Q: The starting design is a 120-residue nanobody against a phospholipase D-like domain-containing protein from Bacteroidales.

Target: MYKRRLKGYASVGYKIQQSDSKDLFGVGQSAIFTGKNYQDSFFADLLNASKSIIISATKLWFAKRVPILELLAELSARGVEVIVFTRQLSDKDKMLLSGVQVNVKEKLSLHASIIDKSVVWYGSVNYLGYNAEDNHTMRIMESSIAEEVIEILYE

Nanobody: QVQLQESGGGSVQAGGSLRLSCVASGSSFIDSMMDWYRQAPGKQRELVAGIFPTGFAGYGDFVKGRFTISRDNAKNTVYLQMDSLKPEDTAVYYCAAVEYGDDGSEYEYWGHGTQVTVSS

Predicted complex (target, then binder):
Amino acid sequence: MYKRRLKGYASVGYKIQQSDSKDLFGVGQSAIFTGKNYQDSFFADLLNASKSIIISATKLWFAKRVPILELLAELSARGVEVIVFTRQLSDKDKMLLSGVQVNVKEKLSLHASIIDKSVVWYGSVNYLGYNAEDNHTMRIMESSIAEEVIEILYE
Amino acid sequence: QVQLQESGGGSVQAGGSLRLSCVASGSSFIDSMMDWYRQAPGKQRELVAGIFPTGFAGYGDFVKGRFTISRDNAKNTVYLQMDSLKPEDTAVYYCAAVEYGDDGSEYEYWGHGTQVTVSS
């Protein structure tokens, strides 16, 4: 079911790919993704969010194709609390993130996304920006880790 | 390369409406984000509204629901419907386009502007 909704987002240059690294790591509820293959699993987590989304991205860069912006706006309209941390916020980015709470932290160095305070995406992937194909991110299903990352962001 | 031509400016009394048009010619209108900016004499240029190829749009805070951006990809045209106009909306309005390269590069193109004058 969620694959059909993801198809719209994938059509703007992202590909659906499940990571086989879950089998390799076998420890806990985690997997490793690249800047090339993370988007479909990440968007699936966002689409299924019911309470909150916190995204830390040190630089915002929205290309002419904007599936993440449309998704965040839709989730916010459904009552999901959407919060973004970034280093600076241009007038254009502020306009594009209307309805999203943005916290500006000039020294922010962390790339993370926390969904429903239980799923954590963490790594070198910028979830709201440009990514090289060799960037990496880990997906972790652990509420205690989510709580720790959230504490770091608000410090 | 994109070339932009604005039209629809003019004079109107406060509370009135105007519809600005920007016709784009060149290779990539359908893939470009299109913006409207304005600049009053002695002030810095400010972002009014922007619209992506998908129709996703954003507005500057001062708009407060009075303006609507839209696009017609078949006509290579972006519009700015301006309602409930106020004297402080008096400015030259510029259409702008952003093209994105596959390598993360950005290129901006600007029209020559169209004057909007709102009298009290």

How does it sit?

A: It has no reliable predicted placement on the target. All structures and binding outcomes here are computed, not measured. Numbering is sequential along each chain, with no antibody scheme. Each mutant is built on the template, meaning the best design so far.

Q: What does G104V do in the binder's CDR3 loop?

A: Gly104 has no dependable contacts to begin with. The mutant ranks lower and is set aside. Its placement is also uncertain, so contacts cannot explain why.

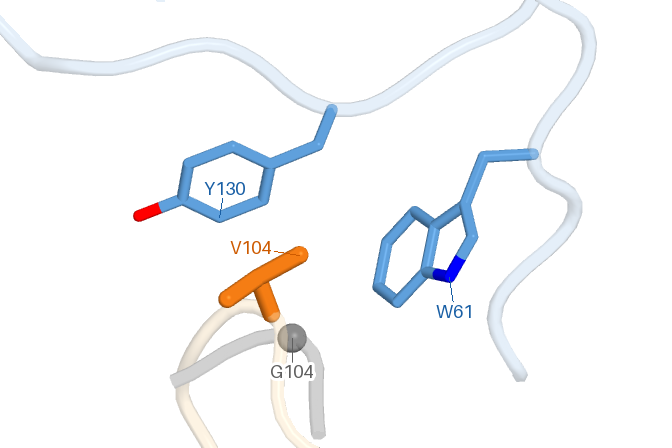
G104V near target Trp61 and Tyr130, with the old side chain gray, the new one orange and target residues blue. The close-ups each come from a single predicted structure, whose polar contacts are dashed; a bond that most other predictions lack is treated as absent in the text.

Q: And T54S, in CDR2?

A: Thr54 likewise has no assignable partners. Predicted affinity increases, and this becomes the template. A credible pose emerges, with Ser54 grazing target Val66 and Glu70. Dropping threonine's methyl group may help the loop settle.

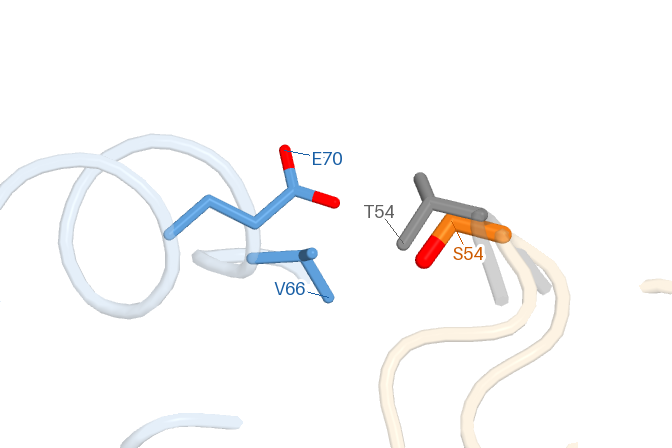
T54S beside target Val66 and Glu70.

Q: What about F56M, also in CDR2?

A: Phe56 rests against target Val66, Leu69, Glu70 and Leu96. The replacement is predicted to diminish binding sharply. No reliable pose remains, suggesting that flexible methionine cannot stand in for a broad ring on this mostly hydrophobic helical patch.

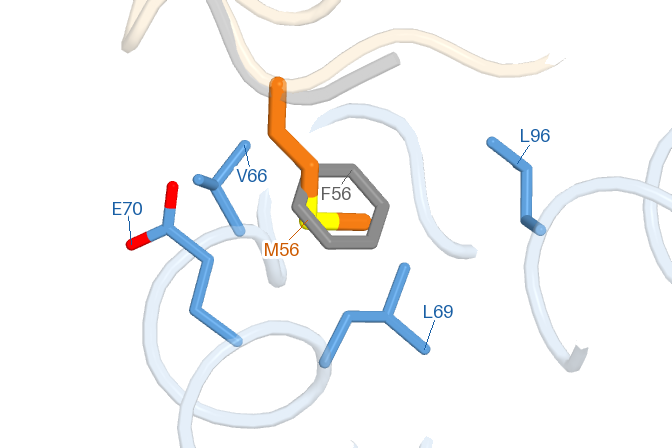
F56M with target Val66, Leu69, Glu70 and Leu96.

Q: How does nearby F52K fare?

A: Phe52 nestles among target Phe62, Val66, Leu69 and Leu96. This mutant ranks far lower. Its placement becomes uncertain, probably because burying a charge among nonpolar side chains is costly.

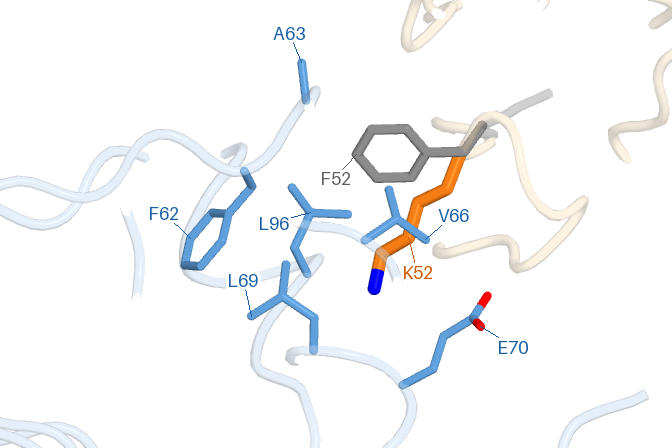
F52K with target Phe62, Val66, Leu69 and Leu96.

Q: What happens with G58S?

A: Gly58, in CDR2, just brushes target Met95. The ranking is essentially unchanged, so the template keeps glycine. Ser58 lies against target Met95 and Leu96, while binder Phe56 loses its contact with Leu96, so gain and loss may cancel.

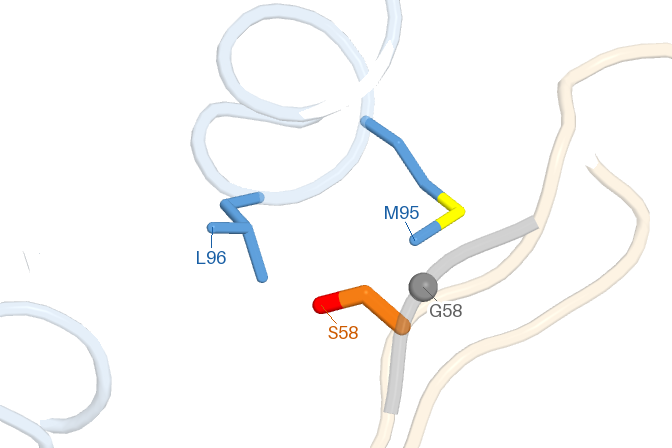
G58S beside target Met95 and Leu96.

Q: And G101F, in CDR3?

A: Gly101 makes only glancing contact with target Trp61. The replacement is predicted to boost binding and joins T54S in the template. Phe101 lies along target Lys3, Arg4 and Arg5, whose long side chains can accommodate an aromatic ring. CDR1 engages too: Ser28 meets target Arg5, while Asp31 forms a salt bridge with Arg5 and touches target Lys7. The ring may help seat both loops on this basic stretch.

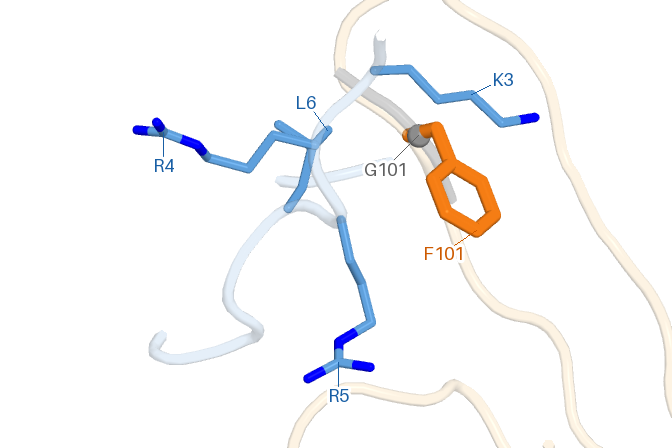
G101F with target Lys3, Arg4, Arg5 and Leu6, the old binder overlaid on the new pose.

Q: What does G50A do in CDR2?

A: Gly50 skims target Met95. Predicted affinity decreases. Ala50 still hardly reaches Met95, but the binder shifts: its Phe52 picks up target Phe62 and Leu69, while CDR1 loses target Arg5 and Lys7. Even a methyl group here may disturb the loop's seating.

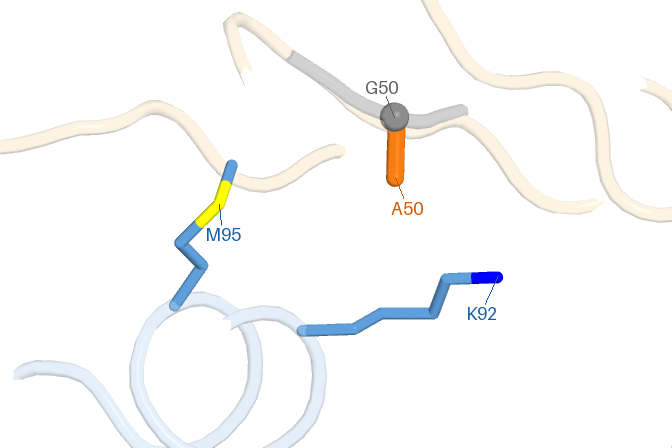
G50A near target Lys92 and Met95.

Q: How about E99W, in CDR3?

A: Glu99 lies against target Arg5 and forms a salt bridge with it. The mutant ranks lower. Trp99 finds no consistent partner, and in the shifted pose binder Asp102 pairs with target Lys64 while CDR1 releases Arg5 and Lys7. The original charge pair probably helps anchor the basic stretch.

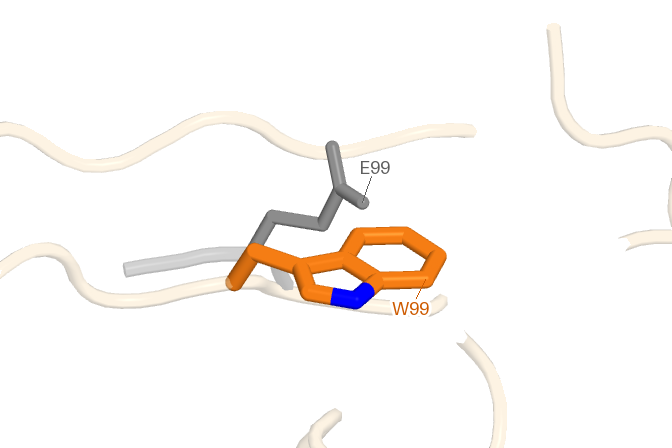
E99W, the old binder overlaid on the new pose, with no target residue near enough to draw.

Q: What comes of S105G, in the same loop?

A: Ser105 hydrogen-bonds to target Lys3. This replacement is predicted to diminish binding. Gly105 merely grazes target Trp61, and the pose moves, bringing binder Phe52 onto target Leu69 but breaking those same CDR1 contacts. The missing hydroxyl or a looser backbone could be responsible.

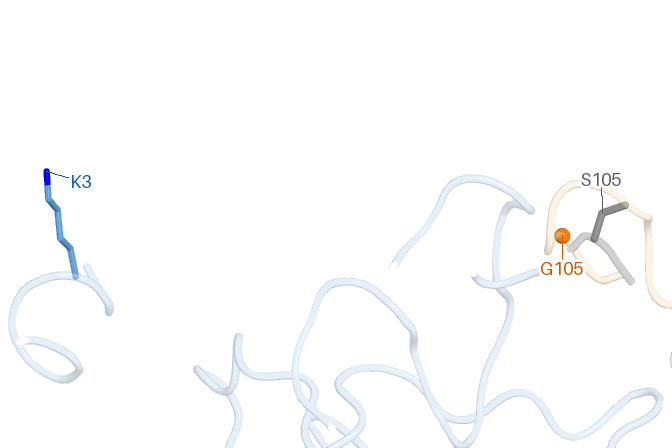
S105G beside target Lys3.

Q: And Y100R?

A: Tyr100, in CDR3, shares a backbone hydrogen bond with target Leu6 and leans on Trp61 and Ala63. Predicted affinity decreases steeply. Arg100 retains only Trp61. The binder shifts, its Asp31 meeting target Lys64 and its Phe52 meeting Phe62, as CDR1 leaves Arg5 and Lys7. Arginine likely fits the ring's site poorly and adds positive charge near an already basic surface.

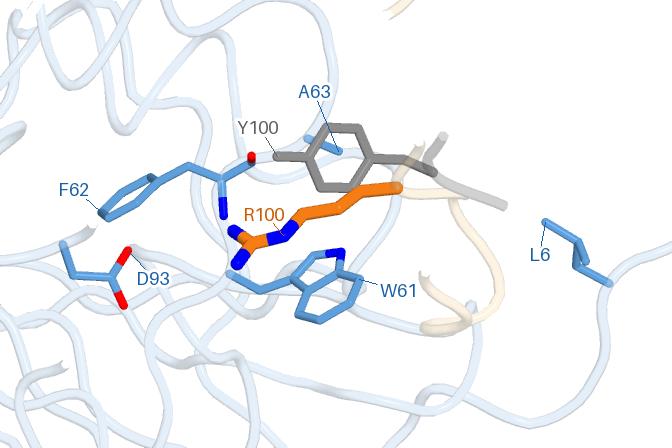
Y100R with target Leu6, Trp61, Phe62 and Ala63.

Q: Back in CDR2, what does G58D do?

A: Gly58 lightly touches target Met95. The mutant ranks far lower and has no dependable pose. Since serine was tolerated, the likely trouble is aspartate's charge or greater bulk beside target Met95 and Leu96.

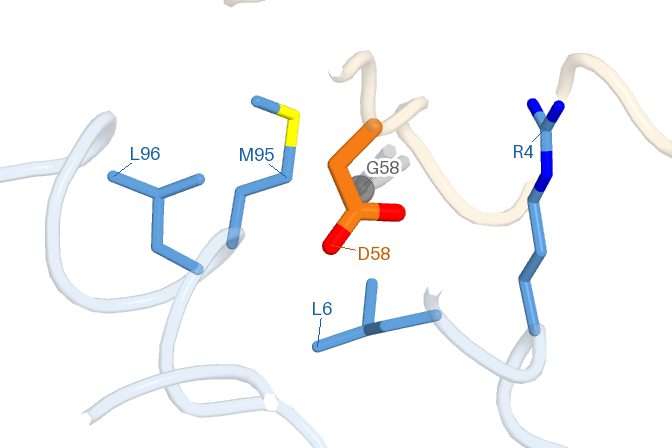
G58D with target Arg4, Leu6, Met95 and Leu96.

Q: What about D103P, in CDR3?

A: Asp103 sits against target Lys3. Proline is predicted to diminish binding greatly. The binder can no longer be placed reliably, perhaps because proline constrains the loop and removes a charge that complements the target.

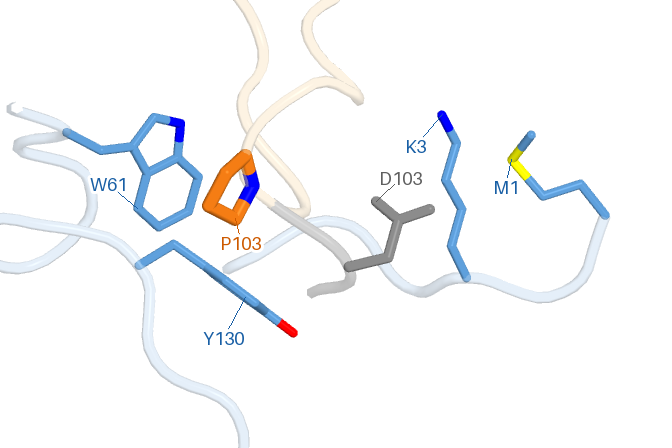
D103P overlaid on the earlier pose, with target Met1, Lys3, Trp61 and Tyr130.

Q: How does S54D compare with the template?

A: Ser54, in CDR2, only brushes target Val66. The mutant ranks lower. Asp54 forms a salt bridge with target Arg65, and binder Phe52 gains Phe62 and Leu69, but the shift separates CDR1 from Arg5 and Lys7. The new pairing may draw the binder into a less favorable position.

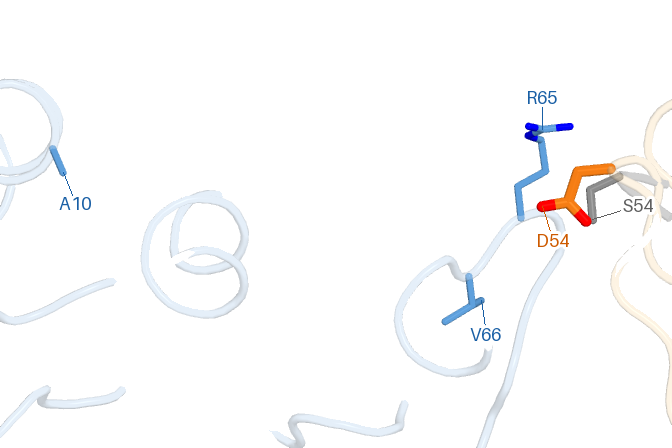
S54D with target Ala10, Arg65 and Val66.

Q: And Y59L, further along CDR2?

A: Tyr59 has marginal contact with target Met95. Predicted affinity increases, and the replacement enters the template. Leu59 is just as peripheral, but the binder's framework Lys64 now hydrogen-bonds to target Ser98. The benefit may be indirect, since leucine's own contacts don't explain it.

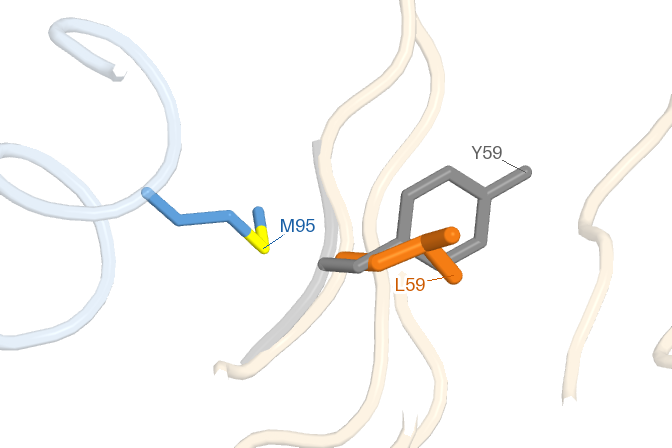
Y59L beside target Met95.

Q: What does D102G do in CDR3?

A: Asp102 lies against target Arg4, hydrogen-bonding to that residue's backbone through both its own backbone and its side chain. Its backbone also bonds to target Tyr130. This mutant ranks far lower. Gly102 keeps only a faint touch on Tyr130, and the pose shifts, costing CDR1 its hold on Arg5 and Lys7. Aspartate probably keeps CDR3 aligned with the target's backbone.

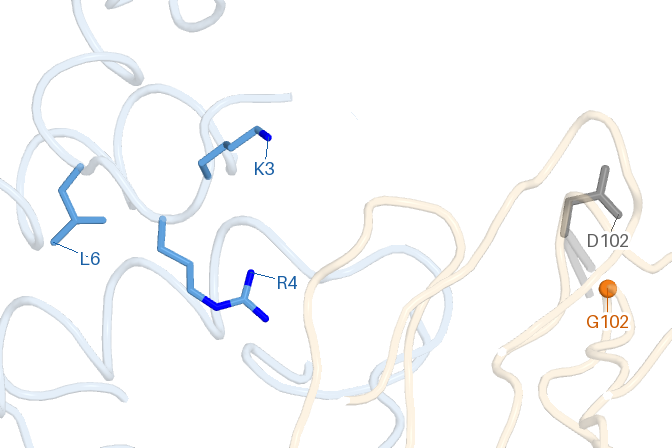
D102G with target Lys3, Arg4 and Leu6.

Q: Which design is best overall?

A: The one carrying T54S, G101F and Y59L. It ranks far higher than the start, though its predicted interface is only moderately certain.

Its sequence: QVQLQESGGGSVQAGGSLRLSCVASGSSFIDSMMDWYRQAPGKQRELVAGIFPSGFAGLGDFVKGRFTISRDNAKNTVYLQMDSLKPEDTAVYYCAAVEYFDDGSEYEYWGHGTQVTVSS

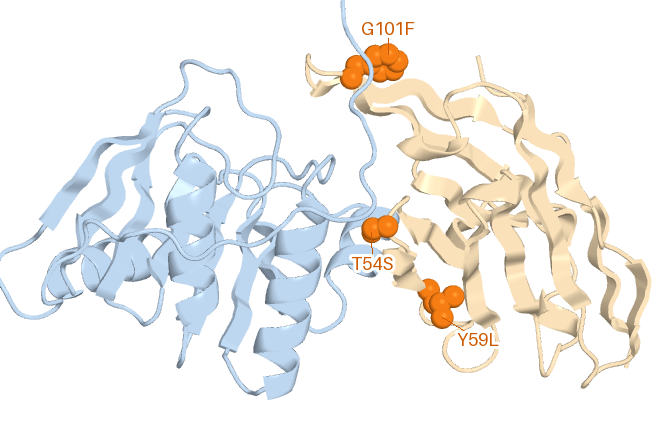
The whole final complex, target pale blue and binder pale orange, with side chains that differ from the start as orange spheres.

Q: What does this target want from a binder?

A: Along the target's basic N-terminal loop, the predictions favor acidic and aromatic binder residues: Asp31 and Glu99 pairing with target Arg5, Asp102 and Tyr100 bonding to the backbone, and Phe101 lying alongside. Binder Asp103 and Ser105 supply polar partners for target Lys3.

On the hydrophobic patch around target Val66 and Leu96, they favor the rings of binder Phe52 and Phe56, supported by serine at 54, glycine at 50, glycine or serine at 58, and leucine at 59. Binder Met33, Asp35 and Leu47 also meet target Lys92, though no mutant tests them.

They disfavor replacing the interface rings, adding charge at binder positions 52, 54 or 58, and putting glycine at 102 or 105 or proline at 103. New contacts elsewhere do not appear to compensate when CDR1 slips off target Arg5 and Lys7.